# Fitting a nanobody to the helices of FlgN

Target, the flagellar biosynthesis protein FlgN from Geobacter: MTAADLTALLASGEELYNLLLSEAEALLRNFDTNSAEDFEQAVACRERIMTSLDDFNGRLSALSSQGSGHGDAEQLLSSFHRLQEESTKKIVELDSLVIALARERLVTLGEEMSALARGKSALHSYEGGREERHNMSRTA

Starting nanobody (VHH): QVQLQESGGGLVQAGGSLRLSCAASGNIFEYYGMGWYRQAPGKEREFVAAILGFGPTAYADSVKGRFTISRDNAKNTVYLQMNSLKPEDTAVYYCASESWKYWGQGTQVTVSS

Residues are numbered sequentially along each chain, without an antibody numbering scheme. FlgN residues are labelled "target", and all others belong to the nanobody. Every structure and every effect on binding described here came from computation, and none was measured.

The site lay on a helical face of FlgN. One stretch offered small or nonpolar side chains (target A4, T7, A8, L10 and A11) followed by a polar edge (target E14, E15 and N18). A second contributed a largely hydrophobic patch (target L76, S79, F80 and L83). The nanobody's CDR2 loop bridged the two, while CDR1 and CDR3 lay along the first. From the framework, F47 rested on target A4 and K64 formed a salt bridge with target D72.

Each design was made from, and compared with, the best sequence so far, called the baseline.

## CDR2 and its neighbours

Design 1 combined F29->D, Y32->F, L52->Y and F54->S, and predicted binding was sharply reduced. No reliable pose emerged, so only the old contacts could guide interpretation. F54 had packed against target E14, S79, F80 and L83, L52 against target T7, L10 and A11, and F29 against target N18 and L19, whereas Y32 only grazed target E14. Exchanging two contacting phenylalanines for small polar residues plausibly gave up much buried surface. The starting sequence remained the baseline.

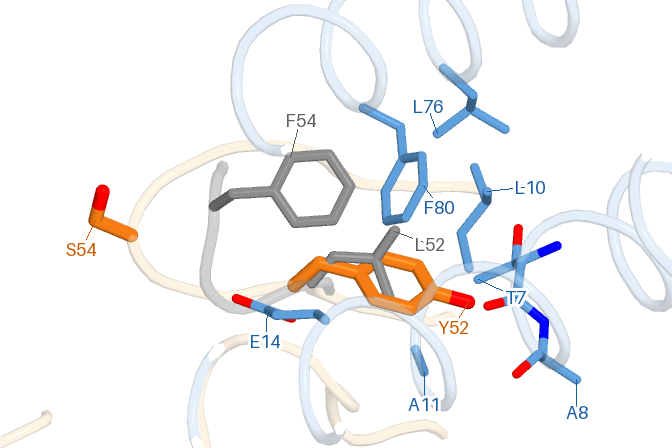
L52->Y and F54->S laid onto the baseline pose near target L10, A11, E14 and F80, with old side chains gray, new ones orange and target residues blue. Throughout, dashed lines are the polar contacts of just the one model drawn; the text goes by what most predictions agree on, which may be fewer bonds.

Design 2 carried L52->Y, G53->Q, F54->L and S99->T, which were predicted to impair binding severely. Again the complex could not be modelled with confidence. The backbones of G53 and F54 had both hydrogen-bonded to target E14. Glycine allows turns that other residues resist, so glutamine may have distorted this one, although the other mutations, including that of S99 beside target S12 and E15, could also have been responsible. None was kept.

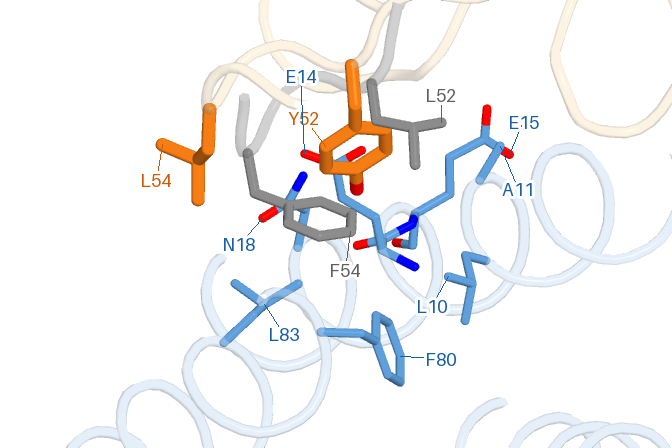
F54->L and L52->Y placed on the baseline pose, with target L10, E14, F80 and L83.

Design 3 paired F29->L with F54->Y, and the predicted effect was strongly negative. Both are conservative substitutions, yet the pose became uncertain and the pair was discarded. Tyrosine adds a hydroxyl that needs a hydrogen-bond partner when buried, which the surface around target F80 and L83 may not have supplied. Removing the F29 ring from target N18 and L19 was another possible cause.

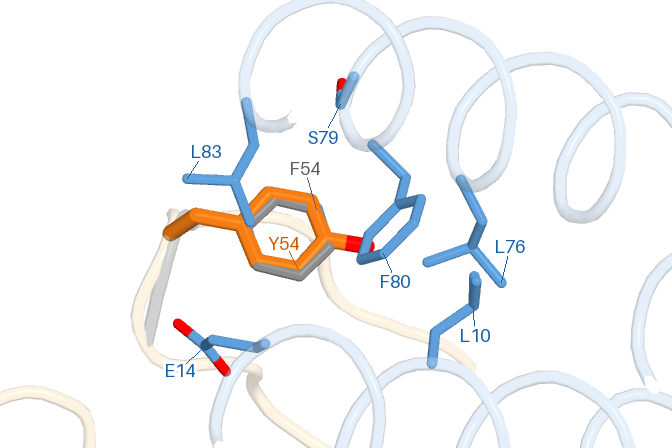
F54->Y among target L10, L76, S79, F80 and L83.

## The surface around target T7, A8 and A11

In design 4, A50->N and E98->W were expected to reduce affinity greatly. A50 had packed on target T7, and E98 had lain against the like-charged target E15. Removing that repulsion should help in principle, but tryptophan is very bulky, and asparagine put a larger, polar group into a close contact. With no dependable pose the cause stayed unresolved, and the baseline stood.

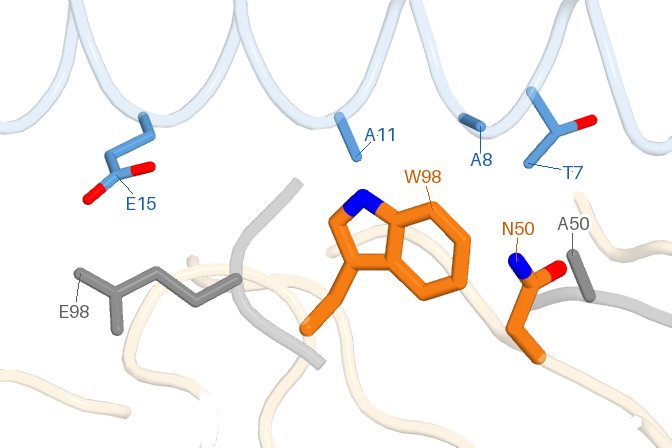
E98->W and A50->N beside target T7, A8, A11 and E15.

Design 5 made the single mutation G33->Y, and predicted binding fell steeply. G33, in CDR1, had only brushed target A11 and E14. A glycine with few contacts can look like an invitation to add bulk, but this one probably sat too near the helix to accommodate a ring. The model lacked a convincing pose, and glycine was retained.

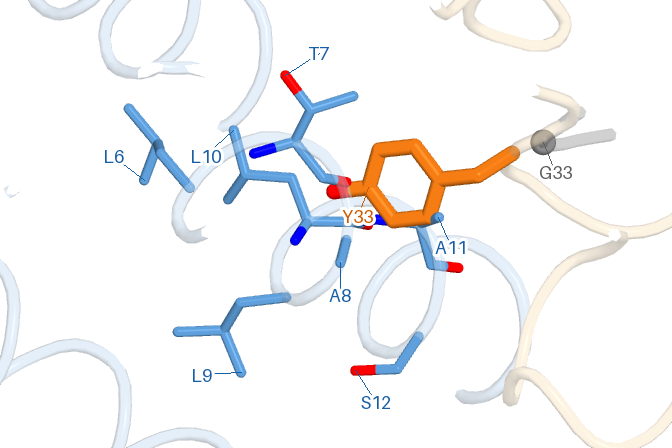
G33->Y superimposed on the baseline pose, near target T7, L10 and A11.

Design 6 changed only W100->L, with a large negative predicted effect. W100, in CDR3, had packed on target A8, and without it no docking arrangement was trustworthy. An alanine leaves a flat spot on a helix that a broad ring can cover, and branched leucine presumably covered it less well. The mutation was dropped.

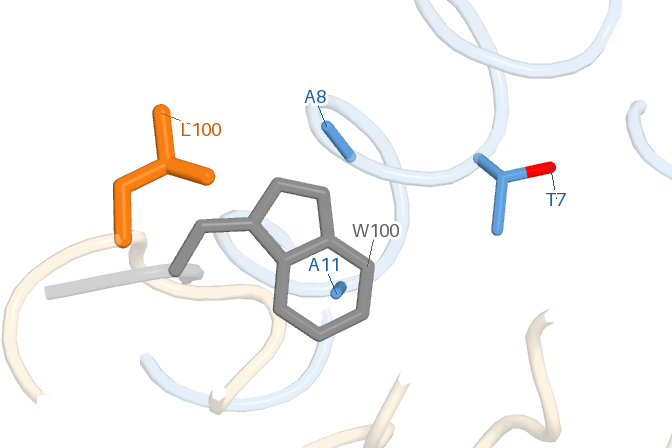
W100->L set on the baseline pose, with target T7, A8 and A11.

Design 7 brought together F29->T, L52->V, S97->I and W100->Y, and was predicted to impair binding heavily. S97 had no steady target contact, but the other mutations all shrank packing residues, including those over target L10 and A8. Thinner packing at several points could explain why the pose was lost, without implicating any one of them. The baseline was unchanged.

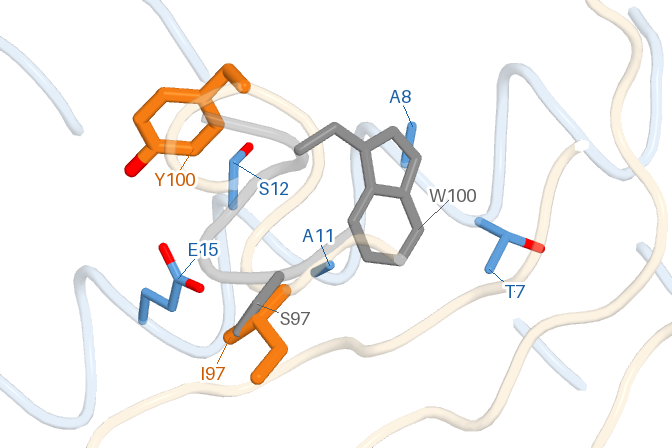
W100->Y and S97->I overlaid on the baseline pose, beside target A8, A11, S12 and E15.

## Packing across the three loops

For design 8, with F29->M, L52->S and F54->H, predicted binding was much reduced. The model gave no firm placement, and the mutations were abandoned. Serine could hardly replace leucine over target L10 and A11, and histidine, although aromatic, is smaller and more polar than the phenylalanine that had met target F80 and L83. CDR2 had probably lost too much hydrophobic character.

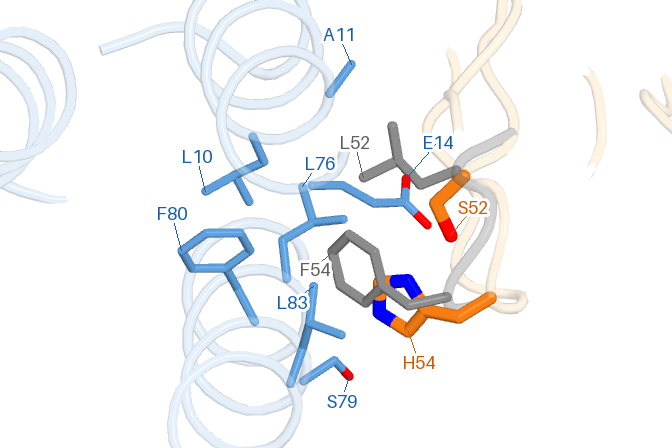
F54->H and L52->S mapped onto the baseline pose, with target L10, A11, F80 and L83.

Design 9 introduced G33->R, P56->F and E98->Q, which were expected to reduce affinity substantially. Its pose was also unreliable. Arginine might seem suited to the acidic target E14 and E15, but design 5 had already suggested that position 33 lacked room. Phenylalanine also replaced a compact proline lying against target L76 and S79. Any benefit from neutralizing E98 was hidden, and nothing was carried forward.

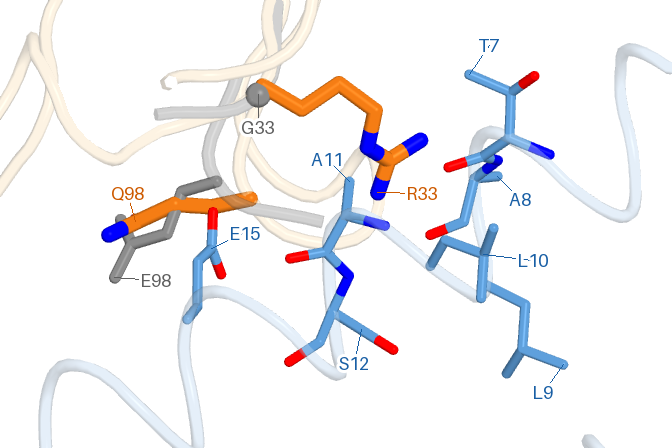
G33->R and E98->Q laid onto the baseline pose, near target A8, A11, S12 and E15.

Design 10 joined L52->F with S99->V, and the predicted effect was markedly negative. The first enlarged the residue over target T7, L10 and A11, while the second removed the hydroxyl from a serine that had hydrogen-bonded to target E15. Without a credible pose, neither could be blamed individually. The starting sequence stayed in place.

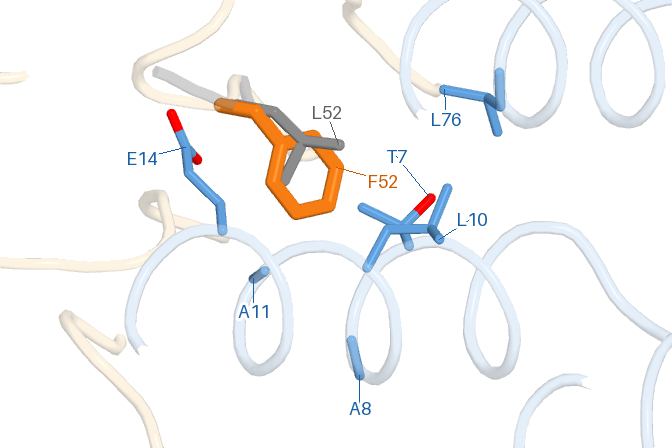
L52->F shown on the baseline pose, with target T7, L10, A11 and L76.

## CDR1 and CDR2 around target E14

Design 11 made one mutation, Y32->N, and predicted binding was improved. Y32 had only skimmed target E14, and N32 lightly touched both target E14 and N18. A small amide may suit this polar edge better than a large ring, but such faint contacts did not really explain the gain. This design became the baseline.

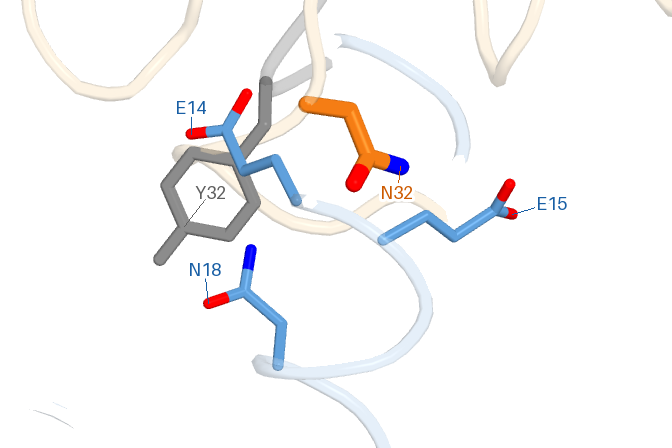
Y32->N next to target E14, E15 and N18.

Design 12 added Y31->R, A50->M, F54->L and T57->R, and was predicted to impair binding badly. Y31 and T57 had been marginal contacts, with target E14 and L76 respectively. The likelier problems were a long methionine where A50 had fitted against target T7, and the loss of the F54 ring. No clear pose was available to confirm either, and design 11 remained the baseline.

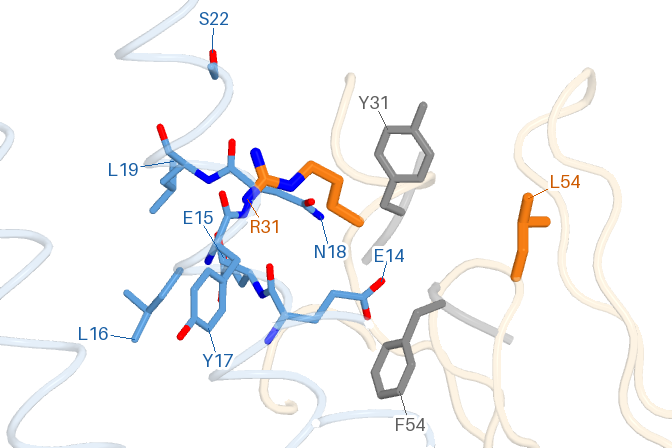
F54->L and Y31->R placed on the baseline pose, with target E14, Y17, N18 and L19.

Design 13 combined L52->F with P56->A and was expected to enhance affinity. In the baseline, L52 had packed on target T7 and A11. F52 kept both and also reached target L10, E14 and L76, spanning the two stretches of the site. A56 made only glancing contact with target L76 and S79, where proline had packed. In CDR1, N32 gained packing on target E15 and a hydrogen bond to target N18, and the G33 backbone bonded to target E14. Meanwhile E98 stopped packing on target E15.

L52->F had also appeared in design 10, so its value seemed to depend on context. The smaller, more flexible A56 may have let the loop settle around the ring, but no design isolated that effect. Both mutations entered the baseline.

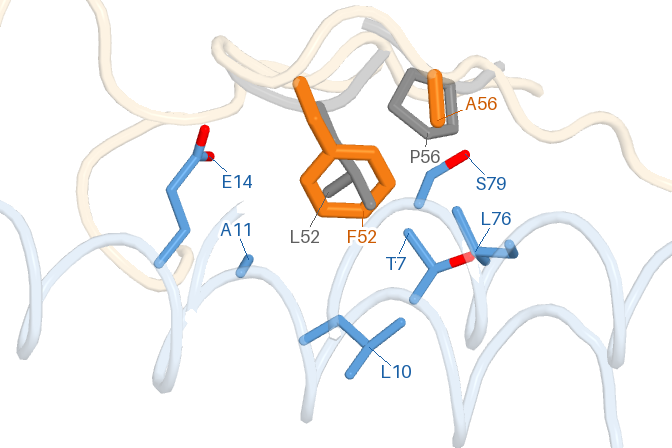
L52->F and P56->A against target T7, L10, A11, L76 and S79.

Design 14 carried G33->A, A58->N and W100->F, and the predicted effect was positive. A33 kept the backbone hydrogen bond to target E14 and added packing on target A11, suggesting room for a methyl group where tyrosine and arginine had been too large. A58 had hardly reached target T7 and L76, whereas N58 hydrogen-bonded to the former and packed on the latter. F100 preserved the tryptophan's contacts with target A8 and A11 and added target T7, consistent with a need for a flat ring. Although a salt bridge between K101 and target E15 was lost, all three mutations were carried forward.

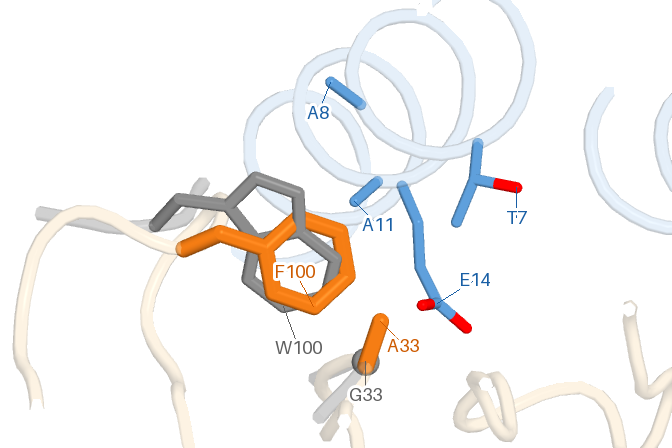
W100->F and G33->A beside target T7, A8, A11 and E14.

In design 15, N32->S and F52->Y left predicted binding greatly reduced. The pose was no longer well defined. Serine may have been too short to keep the hydrogen bond from N32 to target N18, and tyrosine brought a hydroxyl into the closely packed region around target L10 and L76. Every design with Y52 had fared poorly, though always alongside other mutations. Design 14 remained the baseline.

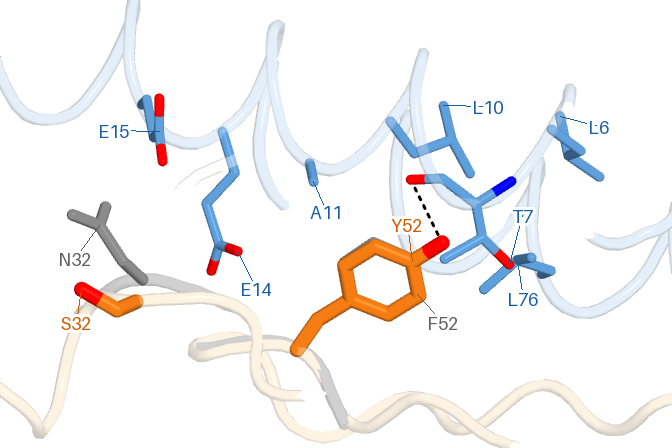
F52->Y and N32->S among target T7, L10, E14, E15 and L76.

## CDR3 and CDR1 around target E15

Design 16 introduced E30->S, Y31->K, E98->I and S99->V, which together were predicted to improve binding. Position 30 made no steady contact before or after, and K31 kept the backbone hydrogen bond that Y31 had made to target N18. I98 removed the negative charge beside target E15 and packed on target A11. V99 exchanged serine's contact with target S12 and hydrogen bond to target E15 for packing on target A11 and E15. N32 switched its hydrogen bond from target N18 to E15, and F100 gained contact with target E15. The contacts of F100 with target T7 and of F54 with target L76 were lost.

Less repulsion and better nonpolar coverage plausibly both contributed. N32 may also have compensated for the missing serine hydroxyl, which it could not have done in design 10, where position 32 was still tyrosine. All four mutations were kept.

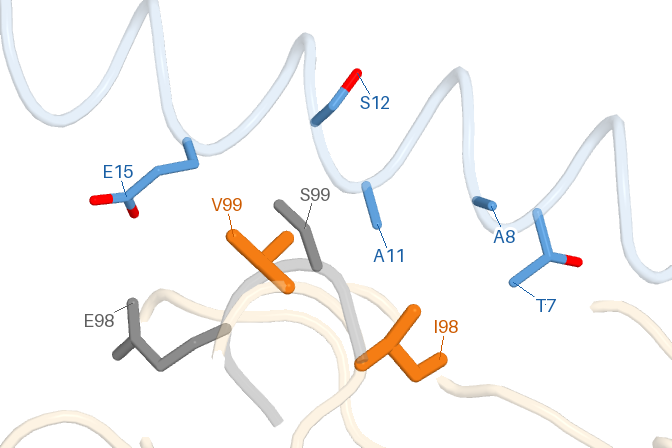
S99->V and E98->I near target A8, A11, S12 and E15.

## What the target wants from a binder

Design 16 was the best overall, with a confidently modelled interface and predicted binding far better than that of the start.

Final nanobody: QVQLQESGGGLVQAGGSLRLSCAASGNIFSKNAMGWYRQAPGKEREFVAAIFGFGATNYADSVKGRFTISRDNAKNTVYLQMNSLKPEDTAVYYCASIVFKYWGQGTQVTVSS

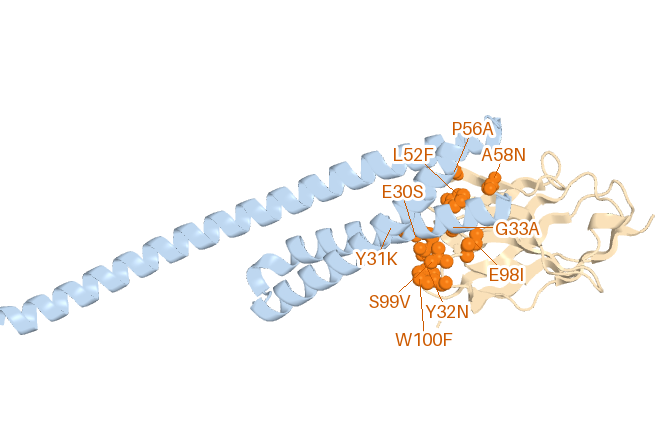
The final complex, with the target pale blue, the nanobody pale orange and side chains that differ from the start as orange spheres.

The predictions favored a hydrophobic core in CDR2, with F52 over target T7, L10, A11 and L76, and F54 against target S79, F80 and L83. Around target A11 they favored compact nonpolar residues (A33, I98 and V99), with an aromatic ring nearby at position 100.

Polar contacts framed this core. The backbones of A33, G53 and F54 bonded to target E14, and that of K31 to target N18. Asparagines suited both ends, N32 at target E15 and N58 at target T7 and the backbone of target A3. From the framework, F47 covered target A3, A4 and T7, and K64 paired with target D72.

The clearest things to avoid were bulk at position 33 and leucine in place of the ring at position 100. Evidence from combined mutations also argued against replacing F54, enlarging A50, putting a hydroxyl at position 52, or leaving an acidic residue beside target E15. Context mattered throughout: F52 and V99 were strongly disfavored as a pair in the starting sequence, yet both belonged to the design with the best predicted binding.